# Side-chain recognition between a minibinder and a DUF7740 protein

The target is a DUF7740 domain-containing protein.

Target sequence: MSEVSREVCEEYLDALVTVELAAKLAQKDGRKVNGAIRATVNALLPRLSDRKVHGIFTGLARQPFPDGALKMLRRQLDSMVGEPA

Starting binder sequence: MSLAEALLEVLRDNPEVLFKYARRLREYVRTDPSDEAWQELYREIAAEYLPDYAGARLSASDRREIRDALA

A model of the two together, with the target as the first chain:
Amino acid sequence: MSEVSREVCEEYLDALVTVELAAKLAQKDGRKVNGAIRATVNALLPRLSDRKVHGIFTGLARQPFPDGALKMLRRQLDSMVGEPA
Amino acid sequence: MSLAEALLEVLRDNPEVLFKYARRLREYVRTDPSDEAWQELYREIAAEYLPDYAGARLSASDRREIRDALA
Repeated sequence: MSEVSREVCEEYLDALVTVELAAKLAQKDGRKVNGAIRATVNALLPRLSDRKVHGIFTGLARQPFPDGALKMLRRQLDSMVGEPA
Repeated sequence: MSLAEALLEVLRDNPEVLFKYARRLREYVRTDPSDEAWQELYREIAAEYLPDYAGARLSASDRREIRDALA
């Protein structure tokens, strides 16, 4: 992670926030949150230029419980980049 | 259908739009900036994705609904 460029961290953050917002929208609408996470990730994958970021989100879409895995990714990001807002 | 509902439907149905505006939306939800800032963000999205509503103004109720959905 110390080798990760700022552009890669920003792409990771953009993708993470997108998936988190999609999950919140699904939850608000009473839709299946895990389906919404998977659909959103699959739509984003072609737009992810960094191979590590692409791999992380490919793995997220494969999880049996992507909502739990999403929370883990958020915690990991917060620990690497410092204070959450 | 409210403007908030229309905007949220665009974001829900179009992940690429959500990706383009993700950090601004999260920042705006967290900070709740001025009505003018919200109106400007809405207009940017609506000009492309809701052309029939691009000139409409967000009410305070619309702002609350958007914030609550994305909070």

Every structure and binding outcome here comes from prediction, and none has been measured.

## Helix 2 and the neighboring edge of helix 1

The first trial makes the substitution F19R in the binder's second helix, where Phe19 lies against target Asp14, Ala15, Thr18, Leu44, Arg47 and Leu48. With F19R, the binder is predicted to grip the target better. Arg19 keeps only the contacts with Thr18 and Leu44, while binder Arg23 now reaches target Val17. Since Arg19 forms no salt bridge, a plausible reading is that this partly polar site is poorly suited to a bulky aromatic ring. The variant becomes the baseline, the best design so far, on which trials build until another improves on it.

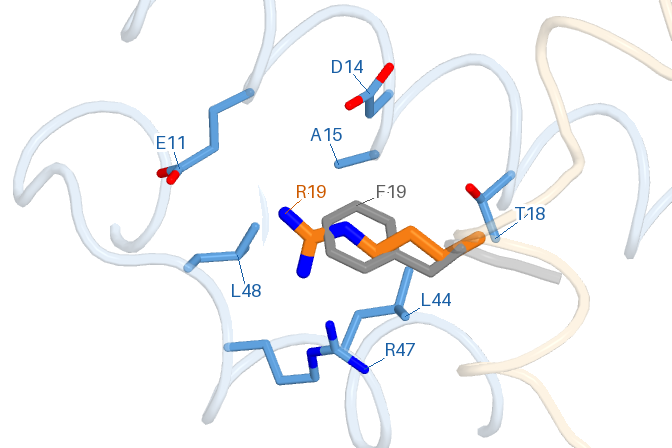
F19R, with the old side chain in gray, the new one in orange, and target residues including Asp14, Thr18, Leu44 and Arg47 in blue. These views use one predicted model apiece and draw its polar contacts as dashes; some don't hold up in repeat predictions, and the text doesn't count them.

L8V shortens binder Leu8, a helix 1 residue that grazes target Leu25. The binder carrying it roughly matches the baseline in predicted binding. Val8 makes the same glancing contact, which suggests that little depends on side-chain length here. Leu8 stays.

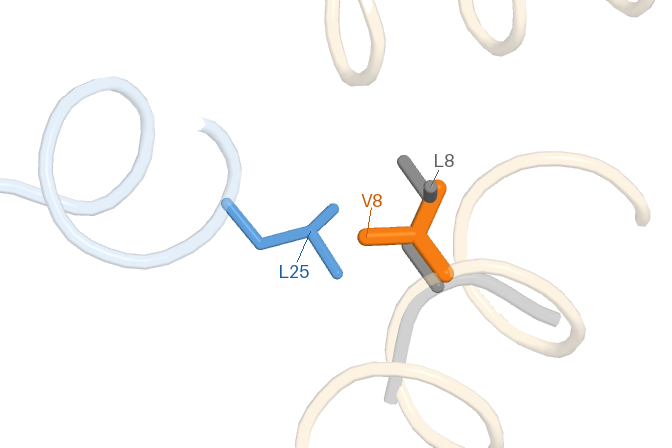
L8V beside target Leu25.

The next trial pairs L25I with R26L in helix 2. Binder Leu25 only brushes target Leu21, while binder Arg26 rests on target Val17, forms a salt bridge with Glu20 and sits near the like charge of Arg74. The computed verdict is reduced binding, and neither substitution is kept. Ile25 sits more fully on Leu21 and Leu26 still meets Val17, but the salt bridge is gone and binder Arg23 loses Val17. Isoleucine's branching near the backbone may alter how the helix settles, although the two effects cannot be separated.

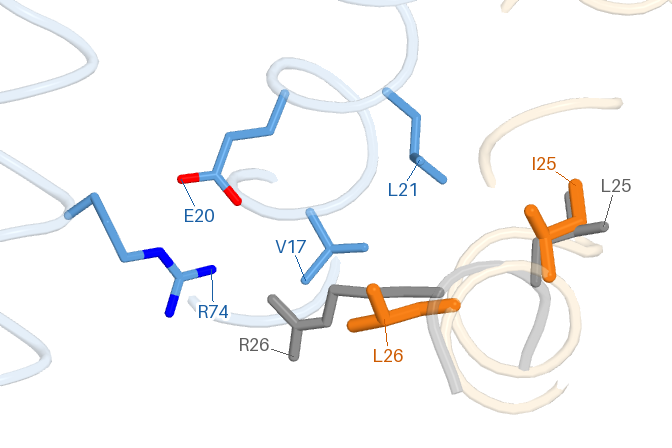
L25I and R26L with target Val17, Glu20, Leu21 and Arg74.

E16V and L25K together replace binder Glu16, which lies along target Arg47 in a salt bridge, and binder Leu25, at the fringe of target Leu21. Against the baseline, the variant is predicted to bind far more weakly, and it is dropped. The binder adopts a different pose, in which neither new residue keeps a steady hold on the target. The lost ion pair, valine's low helix propensity or a charge at a hydrophobic position could each contribute.

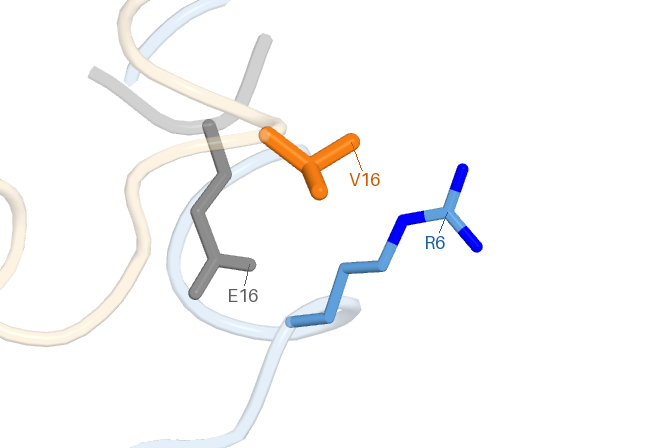
E16V near target Arg6, with the old binder laid onto the new pose.

## Around target Thr18, Leu21 and Leu25

R12A removes a binder arginine that pairs with target Asp29 and lies close to the similarly charged Arg31. In the same trial, L18R replaces the binder leucine nestled among target Thr18, Leu21 and Ala22. With both substitutions, the binder is expected to grip the target far worse, and the baseline stands. No reliable placement of the binder emerges, so new contacts cannot be read. Burying arginine in a largely nonpolar patch is probably costly, but so might be losing the salt bridge.

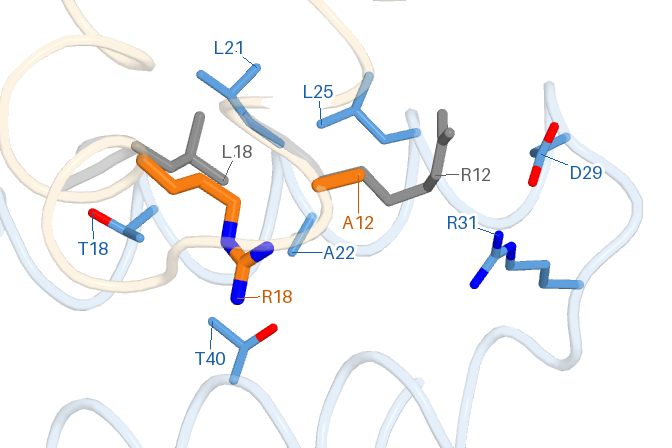
R12A and L18R laid onto the earlier design's pose, with target residues including Thr18, Leu21, Ala22, Asp29 and Arg31.

L8I returns to binder Leu8 and its light contact with target Leu25. This variant performs about as well as the baseline in modelled binding. Ile8 sits more snugly against that leucine, and binder Leu18 now reaches it too. The added packing apparently brings no net benefit, and the substitution is not carried forward.

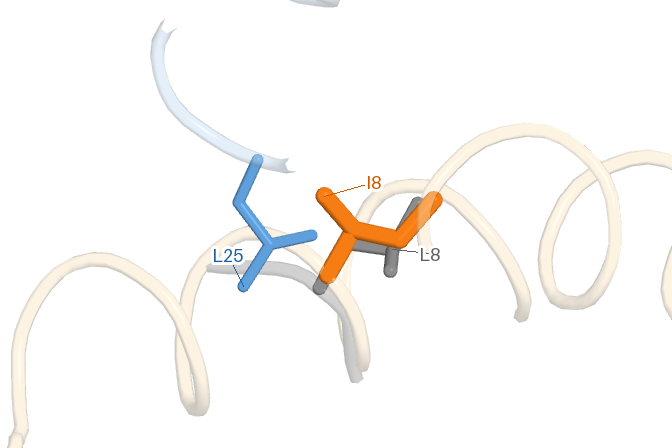
L8I beside target Leu25.

L18I and A71D alter binder Leu18, on target Thr18, Leu21 and Ala22, and the terminal Ala71, which makes a backbone hydrogen bond to target Lys24. The predicted verdict is greatly reduced binding, so both are set aside. Ile18 keeps leucine's partners, but Asp71 only skims Lys24. Elsewhere, binder Ala22 loses target Thr18 and binder Arg23 loses target Val17, while binder Leu25 settles onto target Leu21. These changes along helix 2 suggest sensitivity to shape at position 18, though the new aspartate may share responsibility.

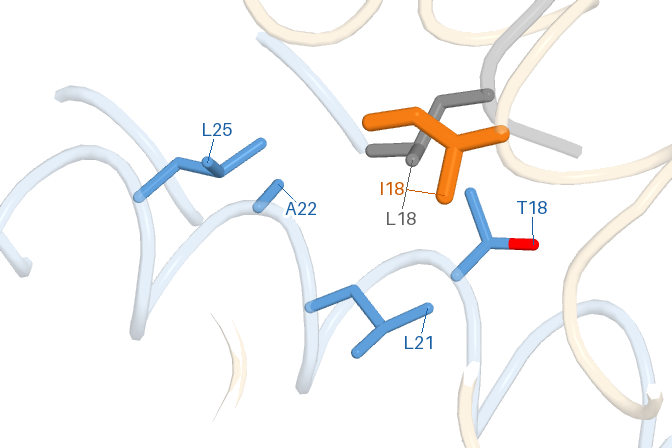
L18I among target Thr18, Leu21, Ala22 and Leu25.

A22E and L25R put charges at binder Ala22, which sits against target Val17 and Thr18, and at binder Leu25, just within reach of target Leu21. Compared with the baseline, the variant is computed to bind far more weakly, and it is not retained. Its position on the target is uncertain. Long, charged side chains probably fit badly against this close, mostly nonpolar surface, but the trial does not apportion the loss.

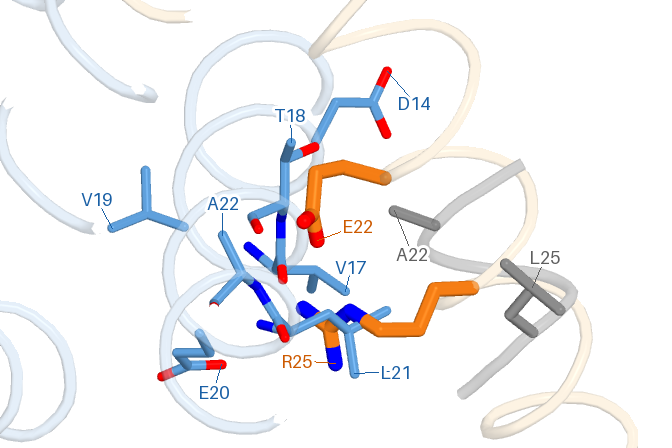
A22E and L25R laid onto the earlier design's pose, with target residues including Val17, Thr18, Glu20 and Leu21.

A22F changes binder Ala22 alone, exchanging the methyl group on target Val17 and Thr18 for an aromatic side chain. With A22F, the predicted grip is far worse, and alanine stays. Again the binder has no dependable docking arrangement. Phenylalanine adds no charge, so size is the likely problem: the helices seem to approach too closely for a large residue, which would also disfavor glutamate.

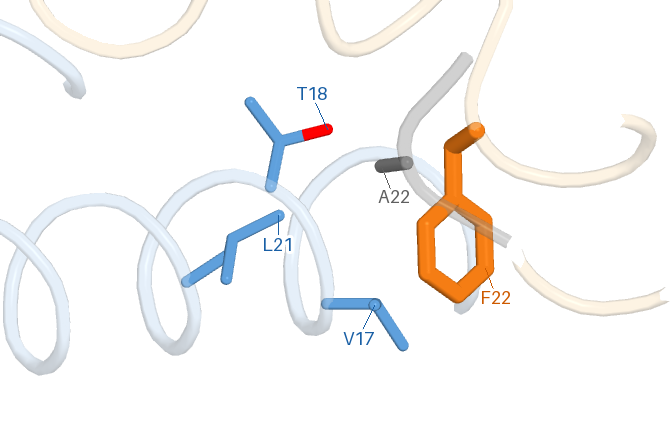
A22F with target Val17, Thr18 and Leu21.

## The charged rim and the binder's outer surface

M1P and Y49H change the binder's first residue and a tyrosine in helix 3, neither of which consistently meets the target. The binder carrying them is about level with the baseline in predicted binding. Pro1 and His49 likewise make no lasting contact, which probably explains the indifference. Neither is adopted.

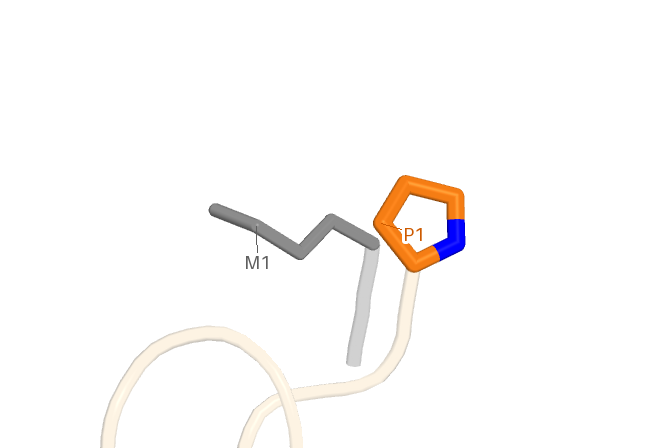
M1P, with no target residue near enough to be drawn.

E16L and R26Q replace charged residues toward opposite ends of helix 2. Binder Glu16 pairs with target Arg47, and binder Arg26 pairs with target Glu20 while touching Val17 and lying near Arg74. The computed verdict is improved binding, and both substitutions join F19R in the baseline. Leu16 still lies along Arg47 and Gln26 still rests on Val17, although the salt bridges are gone. Leucine may suit the aliphatic stem of Arg47, and glutamine may relieve repulsion from Arg74, but neither can be credited alone. Exposed ion pairs often yield little, because water solvates the separate charges well.

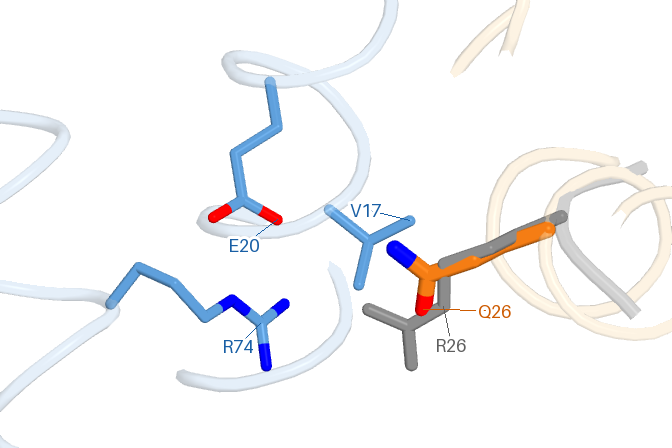
R26Q with target Val17, Glu20 and Arg74.

E27R reverses a charge on binder helix 2, and D32G removes one from the following loop. Neither original residue has a stable partner on the target. Set against the new baseline, the variant is predicted to bind about the same. Arg27 and Gly32 also stay out of the interface, so charge at these sites seems to matter little. The baseline is unchanged.

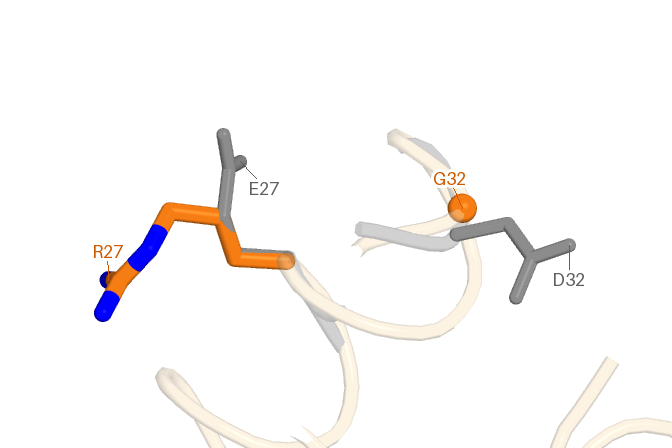
E27R and D32G, with no target residue within drawing range.

## The binding face of helix 2 and the C-terminal end

R23Y and L70K come together in the next trial. Binder Arg23 forms salt bridges with target Glu10 and Asp14 and stretches across Leu13, Asp14 and Val17, while binder Leu70, in helix 4, covers target Leu21 and Leu25. With this pair, the binder is modelled to grip far worse, and both original residues remain. No trustworthy pose is found. Tyrosine cannot supply a positive charge to the acidic patch, and lysine brings one to a hydrophobic patch, so either could account for the loss.

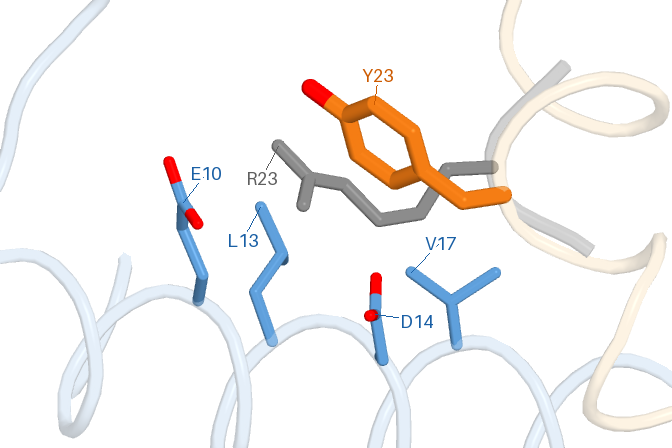
R23Y with target Glu10, Leu13, Asp14 and Val17.

R19K exchanges one basic residue for another where binder Arg19 meets target Thr18 and Leu44. The lysine variant essentially matches the baseline in expected binding. Lys19 touches the same residues, implying that arginine's guanidinium group has no special role. Arg19 is retained.

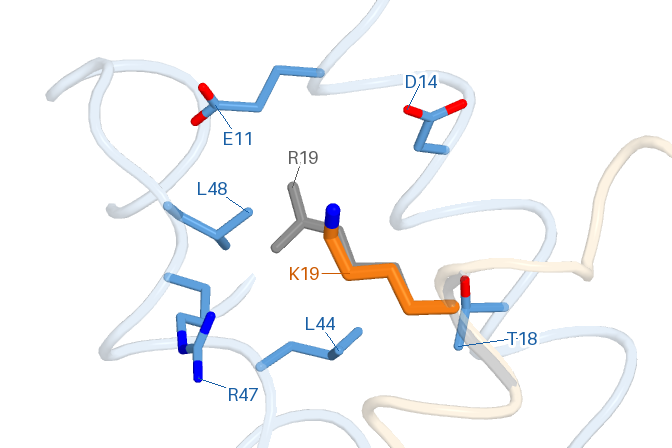
R19K with target Glu11, Asp14, Thr18, Leu44, Arg47 and Leu48.

L25Q places a neutral, polar side chain at binder Leu25, whose only target contact is a faint one with Leu21. The predicted verdict is sharply reduced binding, and leucine stays. The pose shifts, leaving Gln25 grazing target Val17 and Leu21. Binder Leu8 parts from target Leu25, and binder Arg23 from target Leu13 and Val17. The original contact is too slight to explain such a loss. Binder Leu25 may instead support the packing that positions helix 2, which would fit the losses in the pairs containing isoleucine, lysine or arginine here.

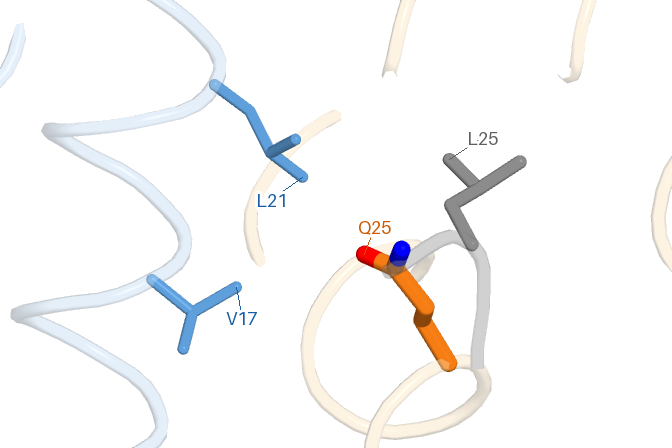
L25Q with target Val17 and Leu21.

R19S trades binder Arg19, on target Thr18 and Leu44, for a small, uncharged residue. Variant and baseline are predicted to bind about equally, so arginine is kept. Ser19 touches only Thr18, and binder Ala69 loses its contact with target Lys28. Since serine, lysine and arginine all serve, the gain from F19R probably comes from removing phenylalanine more than from adding charge.

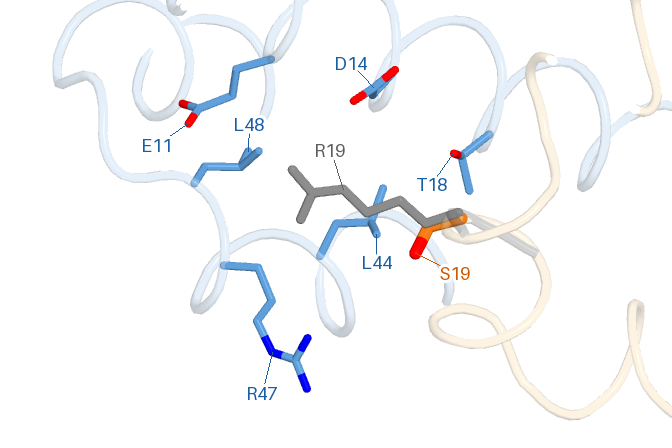
R19S with target Glu11, Asp14, Thr18, Leu44, Arg47 and Leu48.

A71Q enlarges binder Ala71, which has the backbone hydrogen bond to target Lys24. With A71Q, the computed grip is about the same, and the substitution is not taken up. Gln71 merely brushes Lys24, so the hydrogen bond appears dispensable. Its loss is therefore unlikely to explain the result for L18I with A71D, though an effect specific to aspartate remains possible.

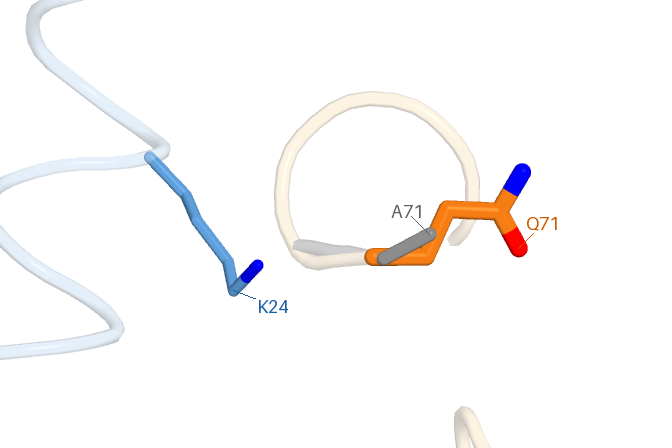
A71Q beside target Lys24.

Q26Y introduces a ring where binder Gln26 rests on target Val17. The binder carrying it is on a par with the baseline in predicted binding. Tyr26 keeps the Val17 contact, suggesting an open edge that has room for bulk but does not reward it. Gln26 remains.

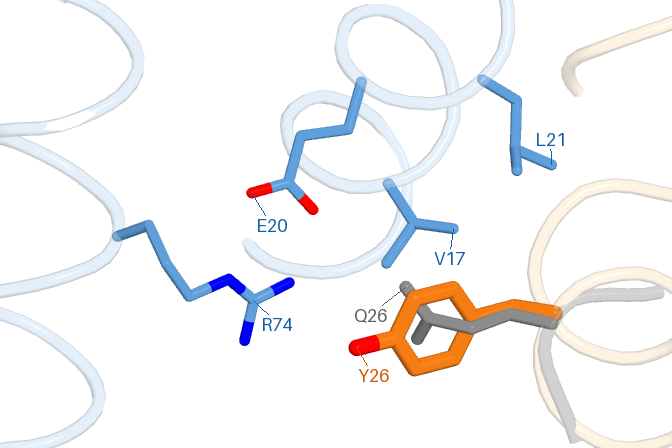
Q26Y with target Val17, Glu20, Leu21 and Arg74.

## The interface as a whole

The best design overall carries E16L, F19R and R26Q. It is predicted to bind far better than the starting binder, and its interface is modelled with confidence.

Final binder sequence: MSLAEALLEVLRDNPLVLRKYARRLQEYVRTDPSDEAWQELYREIAAEYLPDYAGARLSASDRREIRDALA

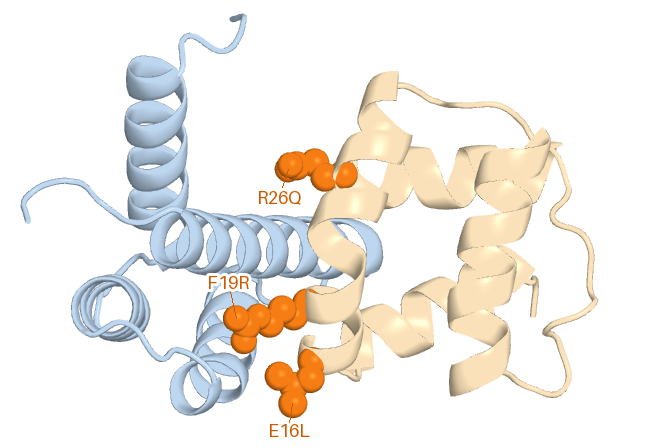
The whole final complex, with the target in pale blue, the binder in pale orange and the side chains that differ from the start as orange spheres.

The predictions favor a helix fitted closely to target Val17, Thr18, Leu21 and Ala22. The clearest requirements, each supported by a single substitution, are a small residue at binder position 22 and a hydrophobic one at 25, with alanine and leucine the best of those tried. Paired substitutions suggest also preserving binder Leu18 and Leu70 on the nonpolar patch, binder Arg23 against target Glu10 and Asp14, and perhaps binder Arg12 against target Asp29.

The binder's periphery allows more choice. Position 19 does better in the models with arginine, lysine or serine than with phenylalanine. Leucine at 16 together with glutamine or tyrosine at 26 is favored over the original charged residues. Position 8 accepts leucine, isoleucine or valine, and position 71 alanine or glutamine, while the changes tried away from the interface offer no gain. The predictions argue against bulk at 22 and polarity at 25 and, less certainly, against reshaping Leu18, removing the charge at 23 or placing charged side chains on the target's hydrophobic center.